# A nanobody against the helical face of DndE

An exposed glutamate sat at the heart of the modelled site, within reach of all three of the nanobody's binding loops (CDRs). It belonged to the target, the DNA sulfur modification protein DndE from Bacillaceae.

Target sequence: MNFRLKTTEEVAEILKELQSTTNLRPNLLSRIAISLSVLEKSIPNYVESDLNGLDFNRATLTGDQDYFYKAIITQHFGKPLTEEEYFPDLFNAHLTRGIEILSNEYKHLGNYEKLLNYLVNISITQLGEV

Starting nanobody (VHH): EVQLVESGGGLVQPGGSLRLSCAASDYPVSKAVMGWYRQAPGKGREFVAAIYRSGVTKYADSVKGRFTISRDNSKNTVYLQMNSLRAEDTAVYYCAALALRQSEKDYWGQGTQVTVSS

In silico complex, binder last:
């Protein structure tokens, strides 16, 4: 059973840049990224290339909320997942896609306050869609 | 040298359609978040649409349902299909290749004018 996840070098660099500008730790940024990725209907592309970035254990990535991230990723996938199907590969696919979205959105928002407003507005929109 | 060249702009009546193209050279459109932005006279540049490397698309609320962004990697070109055009869509439209790392530069086209008038 694999409880380790390695990001790409690109994801690692983006996480470091976001950490320096937002003062959010990489594990929290990663959780935000997962949440952004599952808002997209499509299944994210699996990461099949160079996994030489940051090395996380699963407990660090999800904290006390692993059951929540497993539930939303499983719901998004549309069928039951084994532990091996869920983590690390599908989790890393969502992380990678979510970091692309987060990085691009933050670039245009420009500061932490605007990022918080963006995340709140997404939450309101999701409540309206239920 | 990276160049983005927009085309397909013009004058169109309300309710009409236009298709903008953005041809990239020396830069694969699959490598960046590709976007369309617009700037009306006296206003700041505003987001219109983006297509992410993953294929995810995003749209400004004002254009959802009317505009469609797409990408053809074999032609290294990004498109913006604009339907049901309105007077408020009148602007210069810019193509952008947006780097994900803050240390890397974005690239912008020179813009193409879209005018919606009866």
């Amino acid at each position: 059973m694999n409880f380790r996840l390695k990001t790409t070098e690109e994801v690692a660099e983006i996480l470091k840049e976001l950490q320096s500008t937002t003062n959010l730790r990489p594990n929290l940024l990663s959780r935000i990224a997962i949440s952004l990725s599952v808002l997209e209907k499509s299944i994210p592309n699996y990461v099949e290339s160079d996994l030489n970035g940051l090395d996380f254990n699963r407990a660090t990535l999800t904290g006390d909320q692993d059951y929540f991230y497993k539930a939303i990723i499983t719901q998004h996938f549309g069928k039951p997942l084994t532990e091996e199907e869920y983590f690390p590969d599908l989790f890393n696919a969502h992380l990678t896609r979510g970091i692309e979205i987060l990085s691009n959105e933050y670039k245009h928002l420009g500061n932490y306050e605007k990022l918080l407003n963006y995340l709140v507005n997404i939450s309101i929109t999701q409540l309206g869609e239920v | 040298e990276v160049q983005l060249v927009e085309s397909g702009g013009g004058l169109v009546q309300p309710g009409g359609s236009l298709r903008l193209s953005c041809a990239a050279s020396d830069y694969p459109v699959s490598k960046a978040v590709m976007g369309w932005y617009r700037q009306a006279p006296g206003k700041g540049r505003e987001f219109v649409a983006a297509i992410y490397r993953s294929g995810v698309t995003k749209y400004a609320d004002s254009v959802k349902g009317r505009f469609t962004i797409s990408r053809d990697n074999s032609k290294n070109t990004v498109y913006l299909q604009m339907n049901s055009l309105r007077a408020e869509d009148t602007a210069v439209y810019y193509c952008a290749a947006l780097a994900l790392r803050q240390s890397e530069k974005d690239y912008w086209g020179q813009g193409t004018q879209v005018t919606v008038s009866s």

All structures and effects described here came from computation, not from experiment. Residues are numbered sequentially along each chain, without an antibody numbering scheme. Each step made one replacement in the baseline, meaning the best design up to that point, and only improvements were carried forward.

## CDR2 and CDR3 along the helix bearing target Glu100

Step 1. When L98Y was introduced into the starting design, predicted binding was greatly weakened. Leu98 in the binder's CDR3 had only grazed target Asn104, Lys107 and His108, yet with tyrosine the binder could not be placed reliably. The larger ring may not have fitted beside the helix.

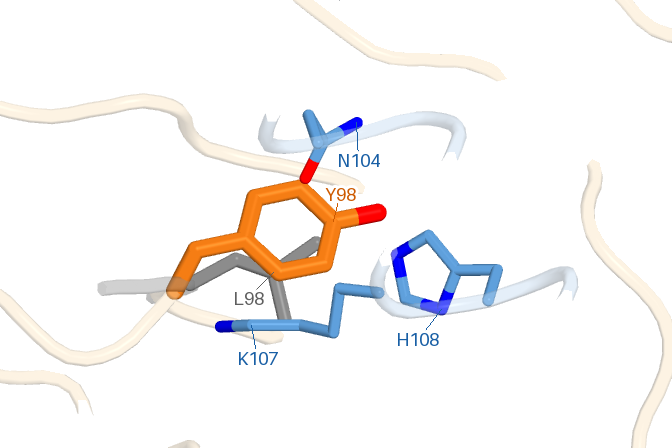
L98Y laid onto the earlier pose, with the old side chain gray, the new one orange, and target Asn104, Lys107 and His108 blue. In every panel, a dashed line is a polar contact in that particular model; only those that persist from model to model count as bonds in the text.

Step 2. For predicted binding, Y52T was highly detrimental. Tyr52 in CDR2 had rested against target Glu100, Ile101 and Asn104 and hydrogen-bonded to Asn104 and Glu105. Threonine probably held its hydroxyl too close to the backbone to reach those partners, and no credible complex emerged.

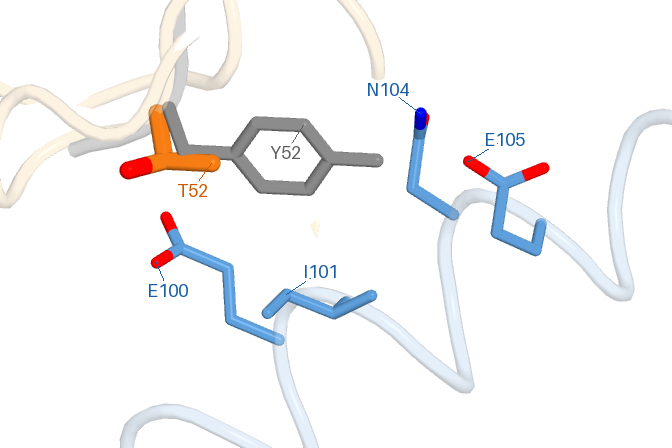
Y52T overlaid on the earlier pose, beside target Glu100, Ile101, Asn104 and Glu105.

Step 3. The computed verdict on L100N was a heavy loss. The binder's Leu100, in CDR3, had lain against target Ile14, Glu100 and Asn104, with a backbone hydrogen bond to Ser103. Asparagine left the pose uncertain, perhaps because a polar amide made a poor partner for Ile14.

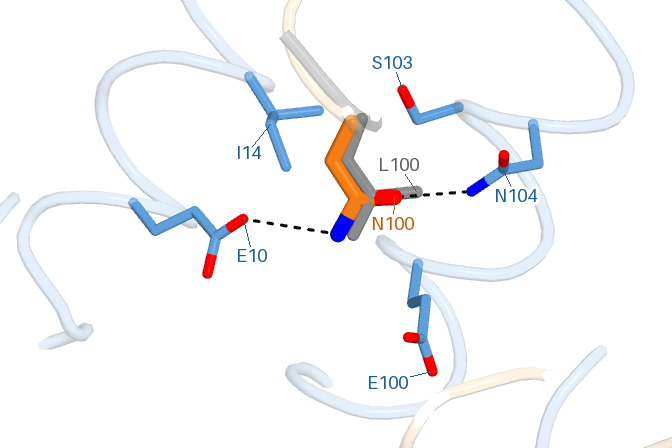
L100N among target Glu10, Ile14, Glu100, Ser103 and Asn104.

Step 4. Introducing L98R sharply lowered predicted binding. Leucine's light touch on target Asn104, Lys107 and His108 gave way to no dependable pose. Like tyrosine, arginine may have been too large, and it also brought positive charge near Lys107.

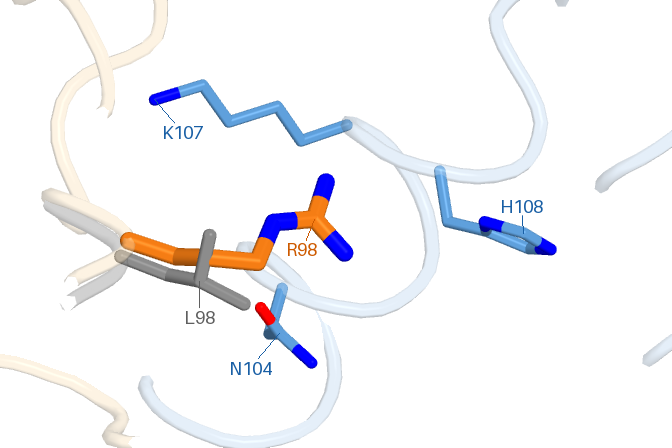
L98R beside target Asn104, Lys107 and His108.

Step 5. With Y52K swapped in, the nanobody ended up a much weaker binder in the model. No convincing arrangement was found. Lysine had length, but presumably could not reproduce the flat surface that tyrosine laid on target Glu100, Ile101 and Asn104.

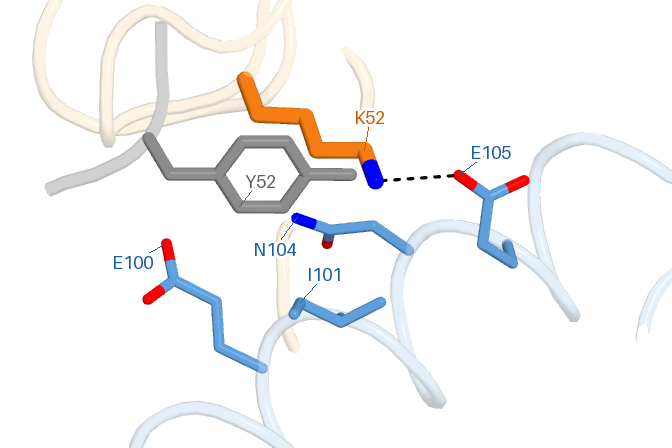
Y52K facing target Glu100, Ile101, Asn104 and Glu105.

Step 6. If R53D were made, the prediction ran, binding would be severely compromised. Arg53 in CDR2 had formed salt bridges with target Glu10 and Glu100, along with packing and a backbone hydrogen bond to the latter. Aspartate reversed the charge next to both carboxylates, which likely explained why the variant found no settled position.

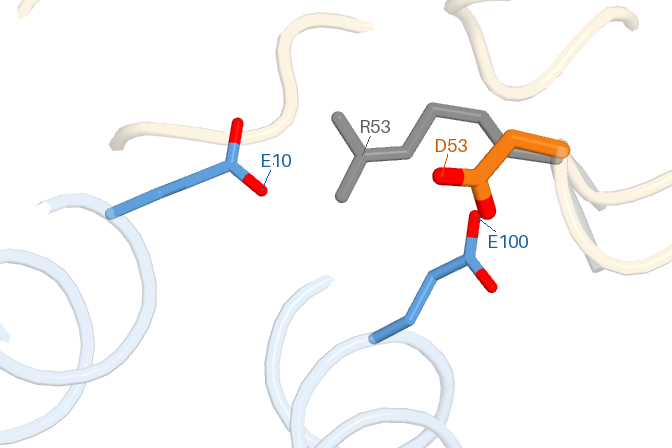
R53D overlaid on the earlier pose, near target Glu10 and Glu100.

Step 7. When A99W was introduced, modelled binding fell steeply. Ala99 in CDR3 had engaged the target through a backbone hydrogen bond to Lys107. Tryptophan gave no reliable complex, possibly because its bulk kept that stretch of backbone from approaching the helix.

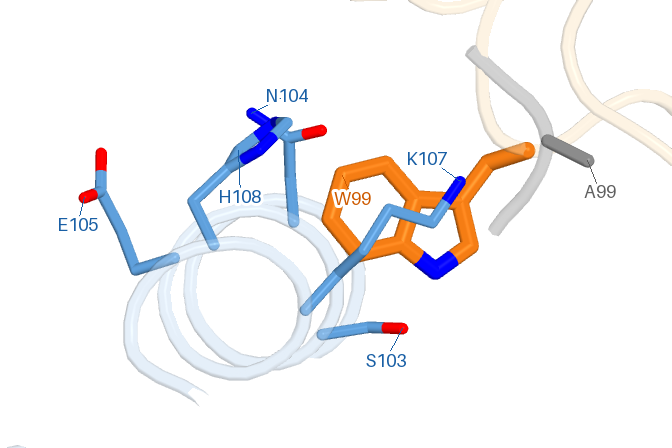
A99W laid onto the earlier pose, with target Ser103, Asn104, Glu105, Lys107 and His108.

Step 8. For predicted binding, Y52L was very damaging. Leucine offered a hydrophobic surface but could not make tyrosine's hydrogen bonds to target Asn104 and Glu105. The pose became uncertain, suggesting that hydrophobicity alone was not enough here.

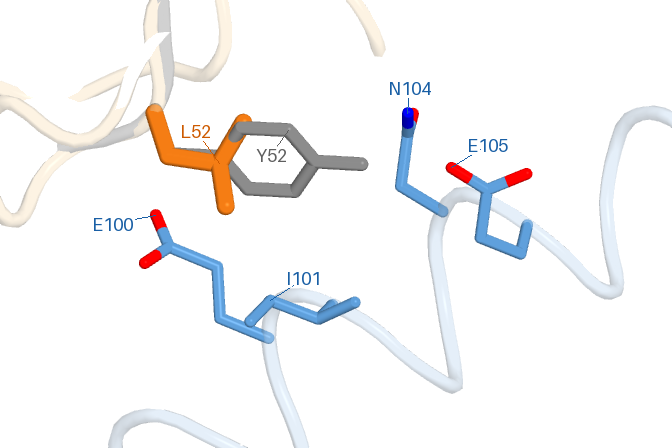
Y52L overlaid on the earlier pose, against target Glu100, Ile101, Asn104 and Glu105.

## The acidic patch around target Glu17 and the neighbouring helix

Step 9. The computed call on R101N was a large loss. Arg101 in CDR3 had merely brushed target Glu10, Glu13, Ile14 and Glu17, so direct contacts did not explain why the variant lacked a trustworthy pose. Longer-range attraction between arginine and the glutamates may have mattered.

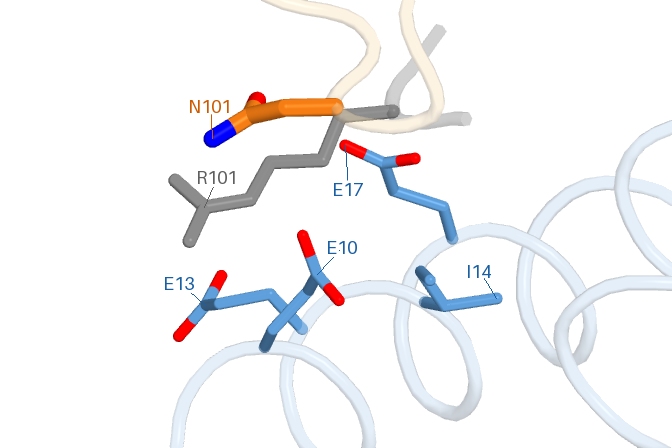
R101N laid onto the earlier pose, near target Glu10, Glu13, Ile14 and Glu17.

Step 10. Introducing Y52F greatly reduced expected binding. Phenylalanine kept the ring and removed only the hydroxyl, yet the binder could no longer be placed with confidence. This pointed to the hydrogen bonds with target Asn104 and Glu105 as an important part of tyrosine's role.

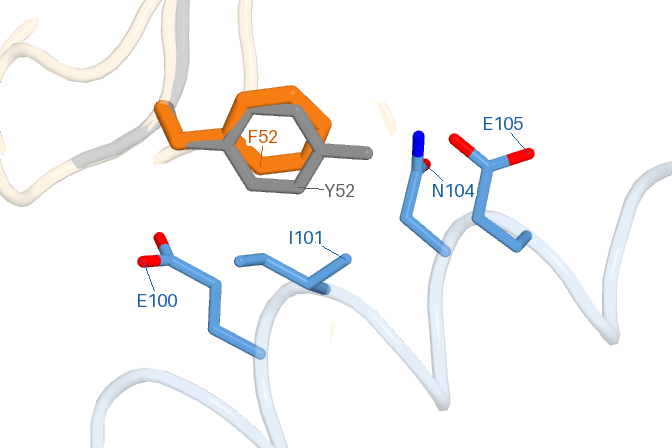
Y52F overlaid on the earlier pose, beside target Glu100, Ile101, Asn104 and Glu105.

Step 11. Swapping in A99P gave a stronger predicted binder, which became the baseline. Proline kept the backbone hydrogen bond to target Lys107. Nearby, the binder's Arg101 gained packing and a salt bridge with target Glu17 and a backbone hydrogen bond to Lys107, while Val33 in CDR1 lost its contact with target Glu100. Proline is compact and restricts backbone rotation, so it may have held CDR3 in a useful shape without the bulk of tryptophan.

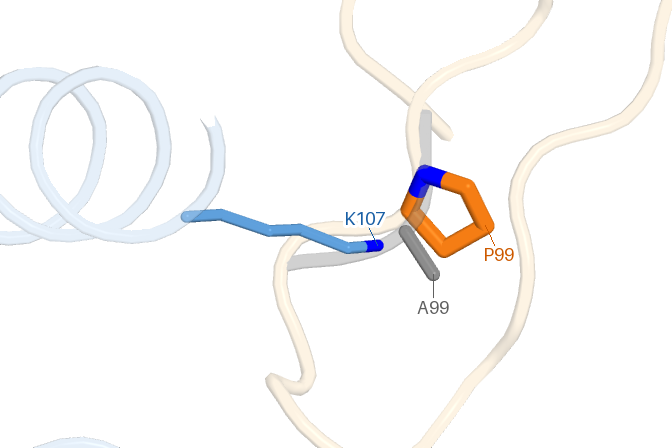
A99P next to target Lys107.

Step 12. If V56I were added, binding was expected to improve, and it joined A99P in the baseline. Val56 in CDR2 had touched target Glu40 and Arg97, and isoleucine kept both while also reaching Ile101. Its extra carbon plausibly filled a small hydrophobic gap. In CDR3, the binder's Gln102 also came to rest against target Leu18.

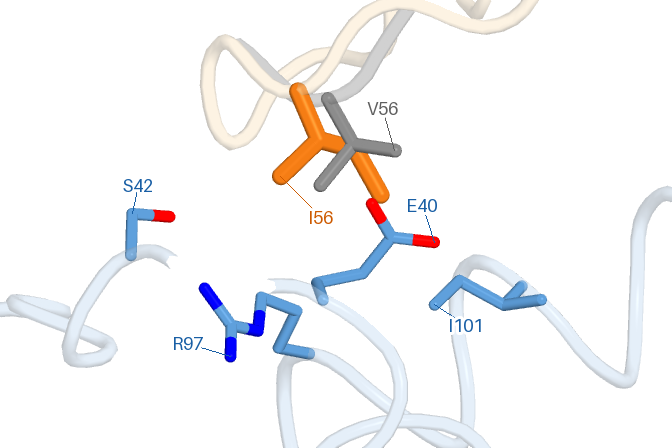
V56I with target Glu40, Ser42, Arg97 and Ile101.

Step 13. When R101N was introduced into this newer baseline, predicted binding was again greatly weakened. The binder's Arg101 now lay against target Glu13 and Glu17, with its salt bridge to Glu17 and backbone hydrogen bond to Lys107. Asparagine yielded no dependable complex, consistent with this acidic patch needing a long, positively charged partner.

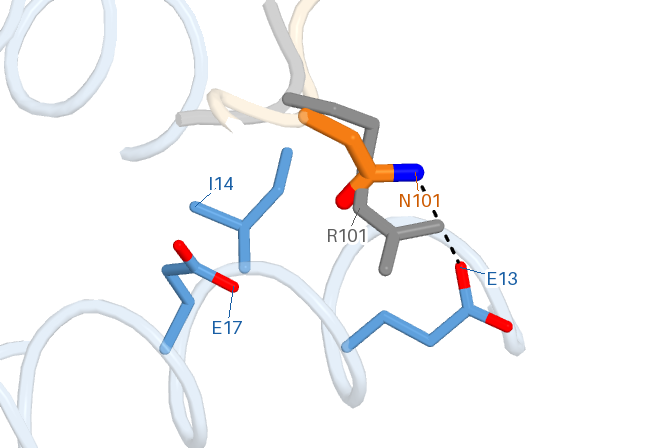
R101N beside target Glu13, Ile14 and Glu17.

Step 14. For modelled binding, Q102P was strongly detrimental. Gln102 in CDR3 had contacted target Glu17, Leu18 and Lys107, hydrogen-bonding to Glu17 through its backbone and to Ser103 through its side chain. Proline only leaned on Glu13 and Glu17. The binder's Arg101 also lost its salt bridge and its bond to target Lys107, and its Asp106 stopped packing against target His108. Proline has neither a backbone NH nor a polar side chain, which probably unravelled this network.

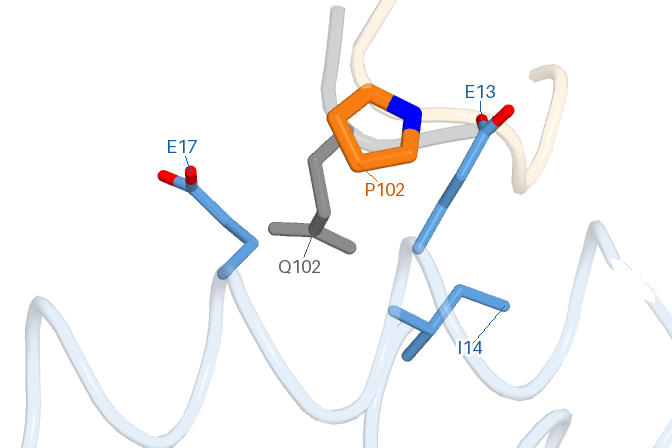
Q102P with the old binder laid onto the new pose, near target Glu13, Ile14 and Glu17.

## The stretch from target Asn104 to His108

Step 15. The computed verdict on D106Q was a major loss. Asp106 in CDR3 had formed a salt bridge with target Lys107, and both touched and hydrogen-bonded to His108. Glutamine held no lasting contact, and the binder shifted. Its Tyr52 lost the hydrogen bond to target Glu105, its Arg53 the salt bridge to Glu100, and its Arg101 the packing against Glu17. The negative charge therefore seemed to help orient the whole nanobody.

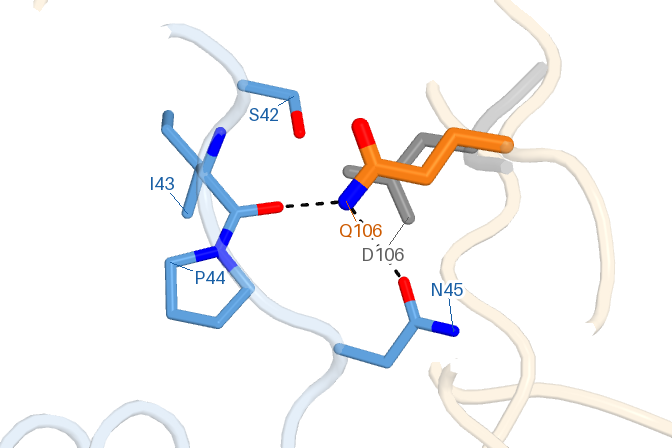
D106Q with the old binder laid onto the new pose, showing target Ser42, Ile43, Pro44 and Asn45.

Step 16. Introducing L98D lowered predicted binding. In this baseline the binder's Leu98 rested on target His108. Aspartate touched both Lys107 and His108, formed a salt bridge with Lys107 and hydrogen-bonded to Asn104. The binder's Val33 and Leu100 also regained contact with target Glu100 and Asn104, respectively. However, Pro99 lost its backbone bond to target Lys107, and Leu100 came away from target Ile14. The new polar contacts apparently did not repay the disturbance to the loop.

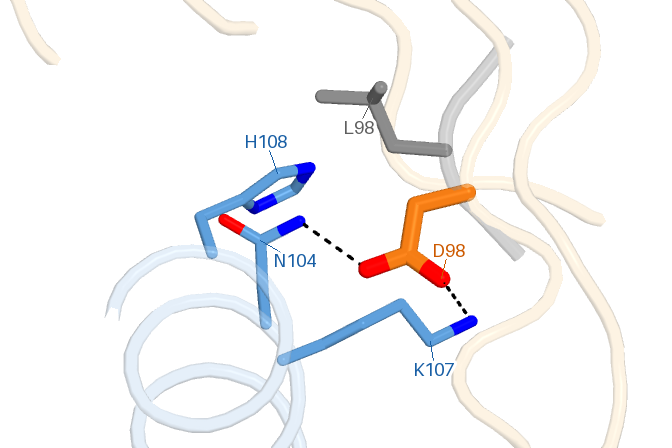
L98D among target Asn104, Lys107 and His108.

Step 17. With Y52S swapped in, the nanobody ended up a far weaker predicted binder. Tyrosine's packing and its hydrogen bonds to target Asn104 and Glu105 gave way to an undefined pose. As with threonine, a hydroxyl without the ring to position it appeared insufficient.

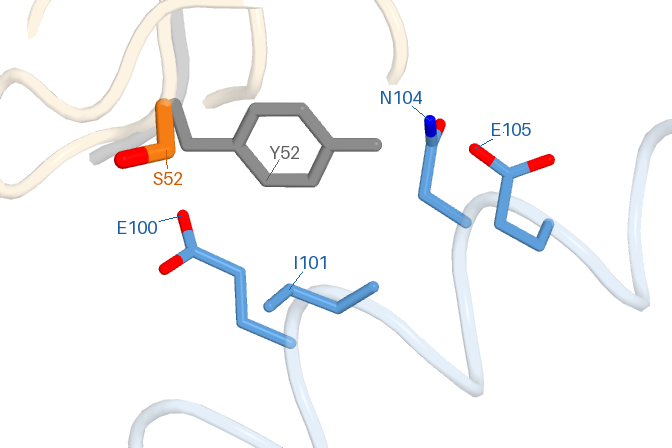
Y52S overlaid on the earlier pose, with target Glu100, Ile101, Asn104 and Glu105.

## The whole interface

The best design carried A99P and V56I. It was predicted to bind far better than the starting nanobody, and its interface was modelled with moderate confidence.

Final sequence: EVQLVESGGGLVQPGGSLRLSCAASDYPVSKAVMGWYRQAPGKGREFVAAIYRSGITKYADSVKGRFTISRDNSKNTVYLQMNSLRAEDTAVYYCAALPLRQSEKDYWGQGTQVTVSS

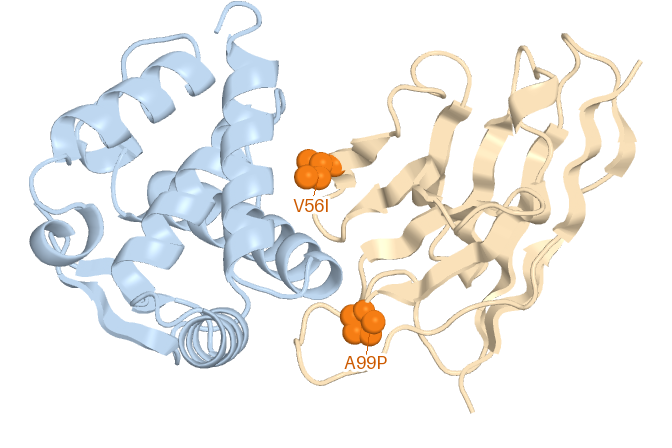
The final complex, with the target pale blue, the binder pale orange, and the side chains changed by V56I and A99P as orange spheres.

In CDR2, the predictions favored tyrosine at position 52, apparently for both its ring and its hydroxyl, and arginine at 53 facing target Glu10 and Glu100. Isoleucine was preferred to valine at 56, where it reached target Ile101. The binder's Ser54 and Lys58 bonded to target Glu100 and Glu40, respectively, but were never varied.

In CDR3, they favored leucine at 98 beside target His108, a compact proline at 99, and hydrophobic leucine at 100 against target Ile14. The polar contacts were best served by positive Arg101 at target Glu17, hydrogen-bonding Gln102 at target Glu17 and Ser103, and negative Asp106 at target Lys107 and His108.

The predictions argued against every tested substitute for the binder's Tyr52, large side chains at 98 or 99, aspartate at 98, asparagine at 100, proline at 102, and removing or reversing the charges that faced opposite ones on DndE. The replacements they favored were small ones that preserved the existing hydrogen bonds of their own position and added contacts close by.